Client: The target is the autoproteolytic subunit of bacterial translesion error-prone DNA polymerase V.

Target sequence: MPRGGIRPGQGRKPGFGPYGEPTQVIRVPVSRVGEIKAYLQKPKRPFWPSEIEWLGAASLATPAALPLFEGSVPAGFPSPAEDYAEGTLDLNAYLVEHEAATFYVRVTGESMRDAGILSGDLIAVDRALEARHGDIVLAVLDGQLTVKELYQQPDAVRLLPHNPDYAPILIQPGQELQIWGVVKGVVRKLK

Starting binder: MKITNPPKLKVERKGNKVLLYSEDDPEVPVLEFEIDEEGNVYSESDDVIIKFKSFEELVKLFQQ

This is the structural model for those sequences.
């Protein structure tokens, strides 16, 4: 039985995210919804490879102040002035303001590509920060985690992608938007 | 329209799944996680994957 080709998922159909594969919408009798959901709830991805050990809470237990040459600190970041006066930088201290409230998330999509957030990246998310208009946030909408720019004005709330292949998401009456934190930074290993 | 920042969530474990509920609607989970064979708790979408090393770590983050 031939299987249709895999297209890069846009995540626009119900049930797409929990299965990790292309899906399509079907209509089923209401009396059979529970039975169908139970059948489809088999694990689809039992584990990550060992090289990705932990993507959760951040830890600052091991300081690692390393030499900093010709670099500059982006404006608006808290910085340990002592580290910079000696020509060193500890990336954990640079990125993590609230250790108990900061966790890492792996990016798997393309919707923030033009903001420099690429598939495979780690993003540091701080849940102690209050999100403001223009922040990049980790959020839950319609049962799905997403990373987008928050547009928050008195007349409208939207989640904005940084990729022209994706449409802005307008938050409608009756929807619940949960902002789980503000994205503080992006880390990408090249090797 | 309802916006929470940060969320207060009710967390329920059912077998190999962890269900997160909004305090206003306890019948429909807002997000679910899976627990793998090693006890890691993870959720994946089209945009991201998040993974905690244990159920306890997830609870600490969201049931403050």

Consultant: Every structure and change in binding here is computed, not measured.

Client: The first step combines I3V and T4I. Binder Ile3 touches target Val157, Leu177 and Ile179, while Thr4 makes backbone hydrogen bonds to the latter two. Evaluate the effect on affinity.

Consultant: Predicted affinity increases, making this the reference. Val3 keeps those contacts, and Ile4 adds packing against target Glu176 and Gln178. This step alone cannot apportion the credit.

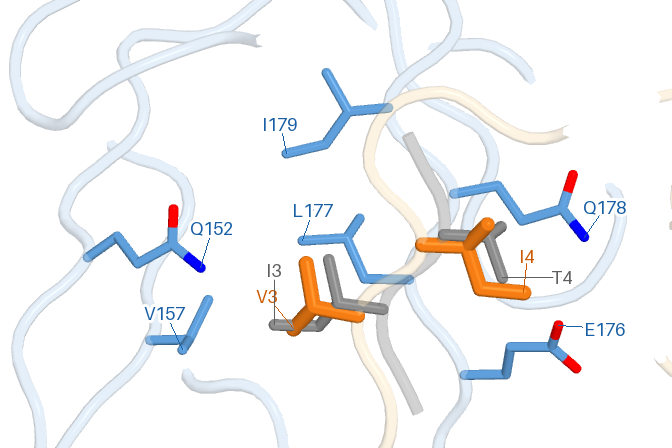
I3V and T4I near target Val157 and Glu176 through Ile179, with old side chains gray, new ones orange and target residues blue. Here and below, any dashes link polar atoms that lie close in one sampled model; only those that persist from model to model count as bonds in the text.

Client: Binder Asp47 hydrogen-bonds to target Thr108, Gly109 and Thr146 and forms a salt bridge with Lys148. Is binding impaired by D47F?

Consultant: Yes, severely, in the prediction. Phe47 rests against target Ser111 and Thr146, but loses the salt bridge and the bonds to Gly109 and Thr146. A bulky nonpolar ring seems ill-suited to this polar site.

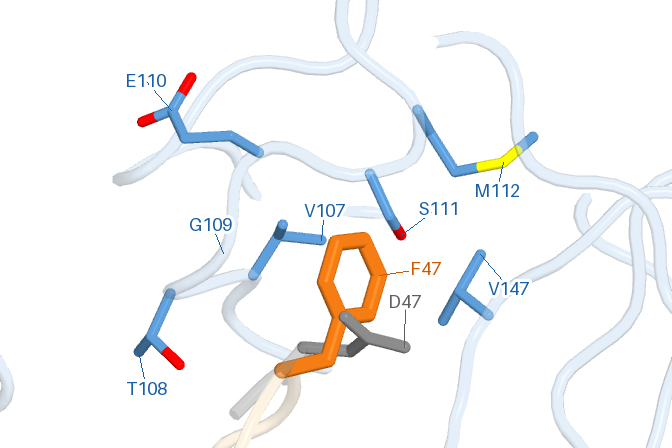
D47F beside target Thr108, Gly109 and Ser111.

Client: Binder Val3 sits against target Val157, Leu177 and Ile179. Is V3I better, worse or the same as the reference?

Consultant: Worse, as modelled. Ile3 loses contact with target Ile179, suggesting that the smaller valine fits better and contributes to the earlier gain.

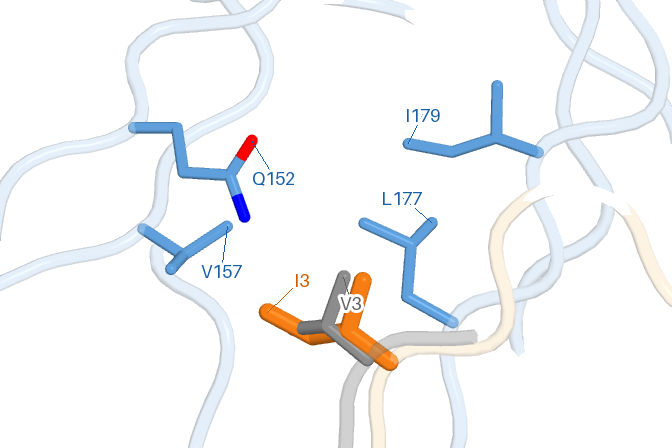
V3I among target Val157, Leu177 and Ile179.

Client: Binder Ile4 packs against target Glu176 and Gln178, and Asp47 pairs with target Lys148. What are I4A and D47S together likely to do to binding?

Consultant: Likely diminish it. Ala4 loses target Glu176, while Ser47 keeps the hydrogen bonds but not the salt bridge. Either loss could be responsible.

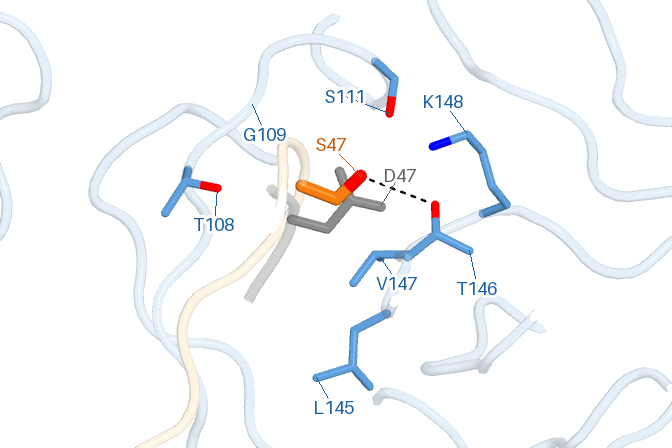
D47S near target Thr108, Thr146 and Lys148.

Client: Would I regret ordering V3A, which shortens the binder side chain touching target Val157, Leu177 and Ile179?

Consultant: Probably; predicted binding gets worse. Ala3 touches only Ile179, and binder Lys2 loses its backbone bond to target Gln175. Alanine apparently underfills a patch where isoleucine is slightly too big.

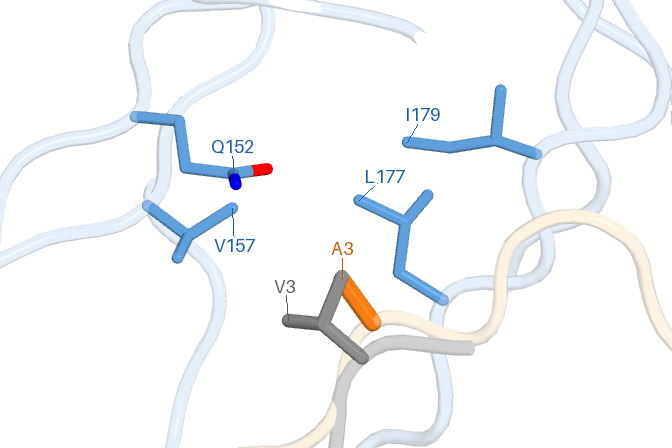
V3A among target Val157, Leu177 and Ile179.

Client: Binder Pro7 lies against target Gln178 and Trp180, its backbone bonded to Arg127. Evaluate the effect of P7Y.

Consultant: Computed affinity decreases. Tyr7 keeps only the backbone bond, and binder Asn5 loses target Glu130 and Ala131. Proline's compact, rigid ring may hold this loop in place.

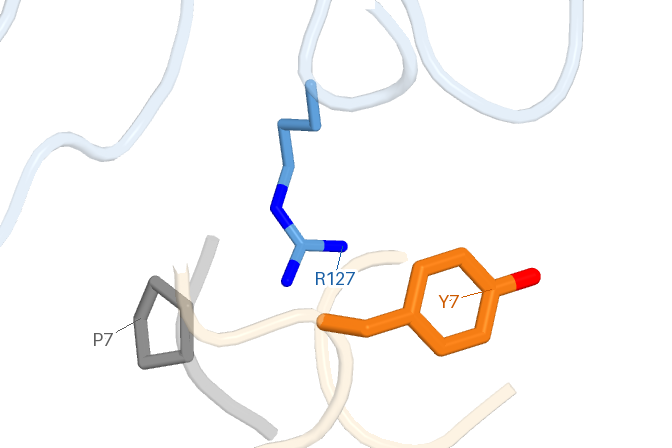
P7Y near target Arg127, with the old binder laid onto the new pose.

Client: Binder Val48 nestles against target Val105, Leu145 and Val147, with a backbone bond to Thr108. Does V48S impair binding?

Consultant: Yes, according to the prediction. Ser48 only grazes the target, and the binder shifts position. A small polar side chain probably cannot anchor it in this hydrophobic patch.

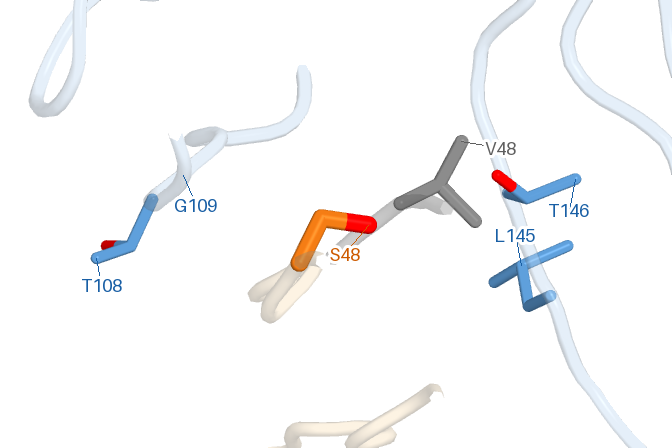
V48S near target Thr108 and Leu145, with the old binder laid onto the new pose.

Client: Binder Ile49 packs against target Arg106 and Thr108 and pairs with the Arg106 backbone. Is I49T better, worse or the same?

Consultant: Much worse, as computed. Thr49 gains hydrogen bonds to target Thr108 but loses the packing against Arg106. Nonpolar contact with arginine's long side chain seems worth more than the added bonds.

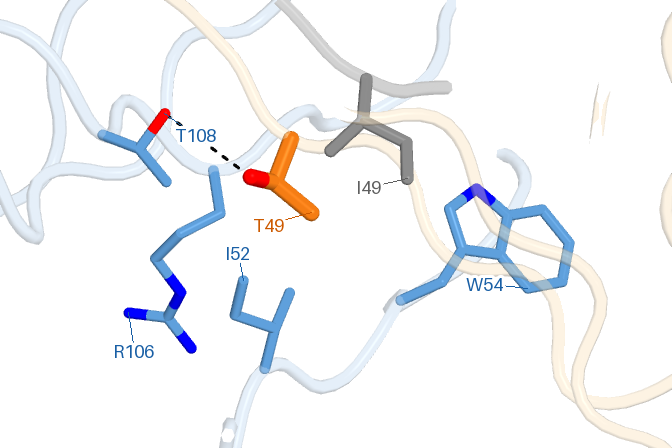
I49T beside target Arg106 and Thr108.

Client: Binder Ile4 lies across target Glu176 and Gln178. What's I4F likely to do to binding?

Consultant: Likely enhance it, so this becomes the reference. Phe4 keeps the same partners and backbone bonds. Its broad ring may cover more of the carbon portions of those polar side chains.

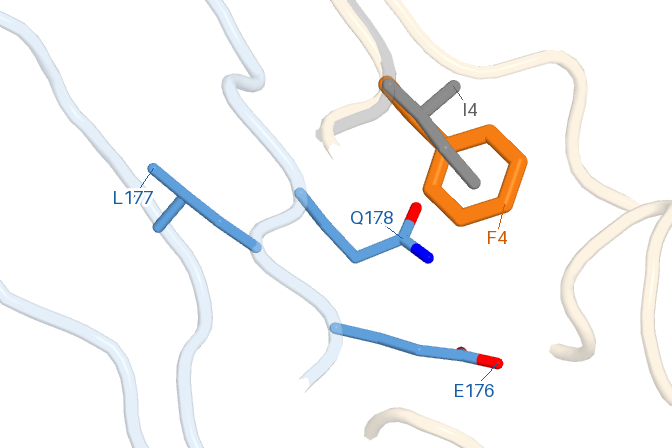
I4F beside target Glu176, Leu177 and Gln178.

Client: Binder Lys2 touches target Glu176 and makes backbone bonds with Gln175 and Leu177. Is K2R something I'd regret ordering?

Consultant: Probably; predicted binding gets far worse, and Lys2 stays. Arg2 retains both the charge and the contacts, so these don't explain the drop.

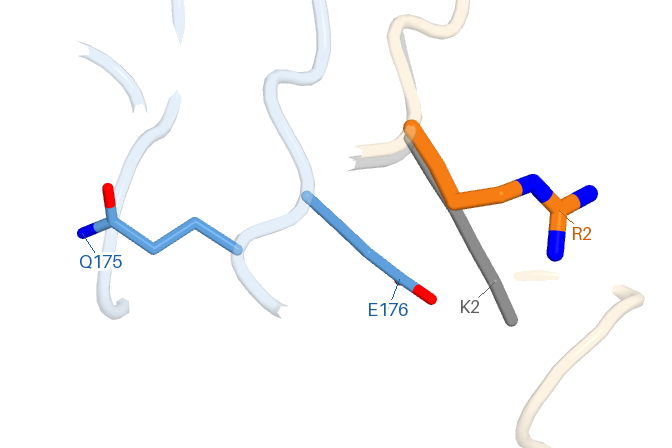
K2R beside target Gln175 and Glu176.

Client: Binder Phe4 covers target Glu176 and Gln178. Evaluate the effect of F4V.

Consultant: Modelled affinity decreases. Val4 keeps the backbone bonds but no longer reaches target Gln178, consistent with this position favoring a side chain large enough to span both residues.

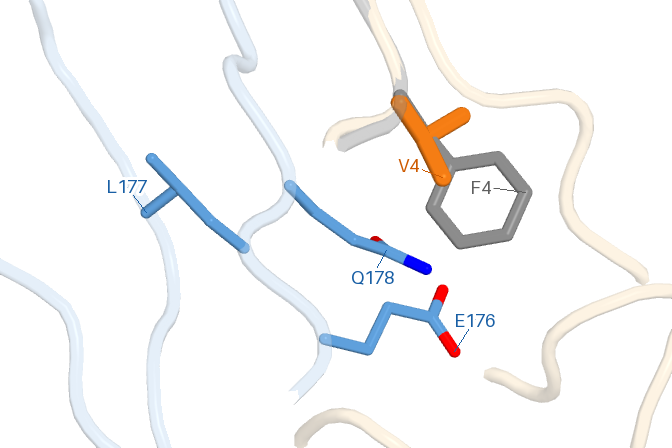
F4V beside target Glu176, Leu177 and Gln178.

Client: Binder Leu31 contacts target Val140, Leu145 and Trp180. Is binding impaired by L31I?

Consultant: No, it's predicted to be preserved. Ile31 keeps those partners and adds target Gly143, so the patch seems to accept either shape. With no clear gain, the reference keeps Leu31.

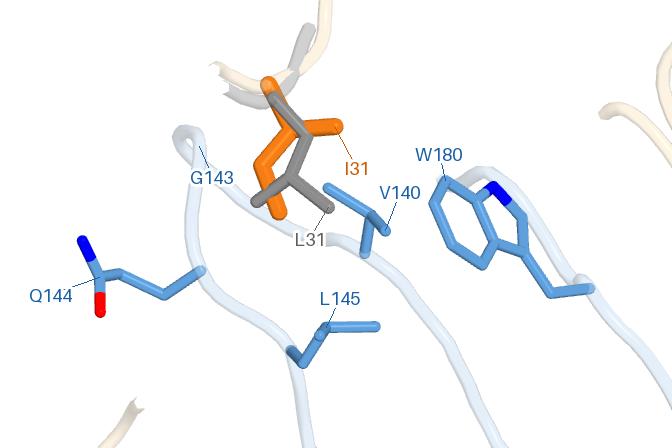
L31I among target Val140, Gly143, Leu145 and Trp180.

Client: Binder Asn5 touches target Glu130, Ala131 and Ile179, hydrogen-bonding to the Ala131 backbone. Can you tell me how N5Q compares with the reference?

Consultant: It's predicted to be worse. Gln5 keeps those contacts and adds a bond to the target's Leu129 backbone. The contacts give no explanation, though a longer side chain may cost more to immobilize.

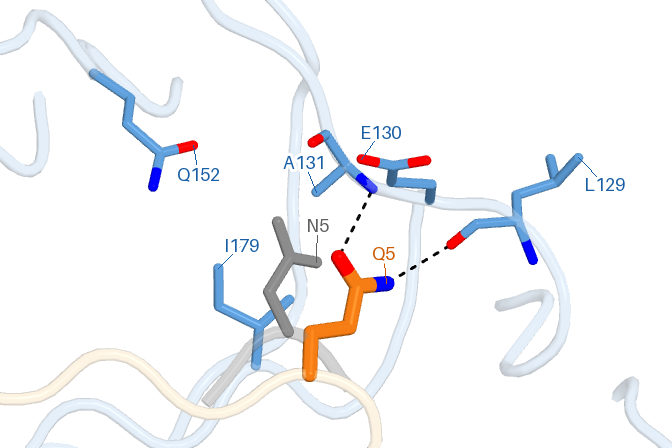
N5Q near target Leu129, Glu130, Ala131 and Ile179.

Client: Binder Leu20 rests on target Trp180. What's L20F likely to do to binding?

Consultant: Likely enhance it, and the replacement joins the reference. Phe20 also touches just Trp180, perhaps matching its flat aromatic surface better. The gain comes despite binder Ser45 and Asp46 losing backbone bonds to target Thr108 and Gly109.

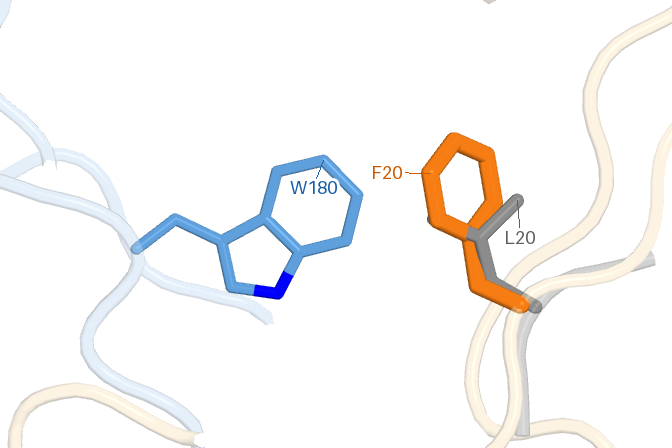
L20F beside target Trp180.

Client: Binder Pro6 touches target Glu130, and binder Lys51 touches target Trp54. Would I regret ordering P6N with K51M?

Consultant: Probably; computed binding gets worse. Asn6 bonds to the target backbone at Arg127, Leu129, Ile179 and Gly181, and Met51 adds target Trp48. However, binder Asn5 loses target Ile179, and binder Pro7 loses target Trp180. The loop may be rearranging unfavorably, but neither replacement can be blamed individually.

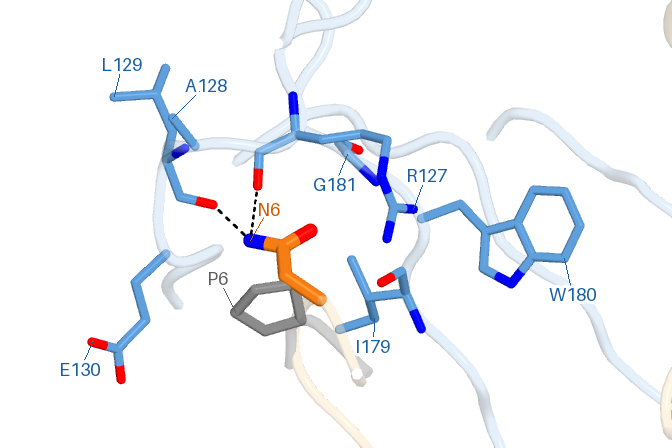
P6N near target Arg127, Leu129, Glu130, Ile179 and Gly181.

Client: Which design is best overall?

Consultant: The one carrying I3V, T4F and L20F, predicted to bind far better than the start.

Final binder: MKVFNPPKLKVERKGNKVLFYSEDDPEVPVLEFEIDEEGNVYSESDDVIIKFKSFEELVKLFQQ

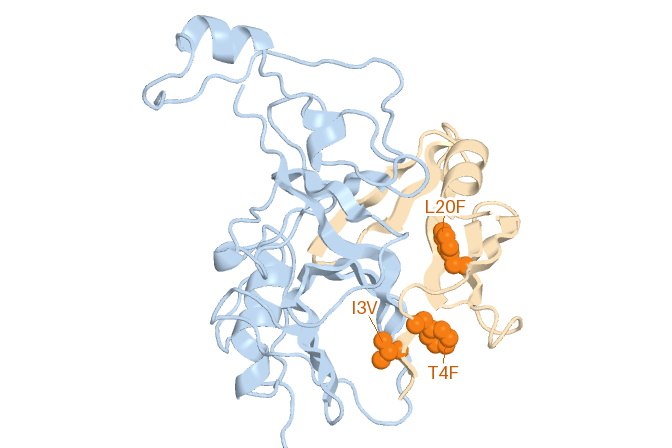
The whole final complex, with the target pale blue, the binder pale orange and side chains differing from the start as orange spheres.

Client: What does this target want from a binder?

Consultant: The predictions favor pairing with two target strands, with hydrophobic packing between them. Along target Gln175 to Ile179, they favor the binder's Lys2, a modestly sized Val3 and a broad Phe4, followed by Asn5 and Pro7 in the loop. Around target Trp180, they favor aromatic Phe20 and either leucine or isoleucine at binder position 31.

Along target Val105 to Gly109, they favor nonpolar Val48 and Ile49 on the binder, beside an Asp47 that reaches target Lys148.

They disfavor bulky rings at binder positions 7 and 47, small polar residues at 48 and 49, shrinking position 3 or 4, and even the conservative K2R, V3I and N5Q. Extra hydrogen bonds alone do not ensure better predicted binding, particularly when packing is lost.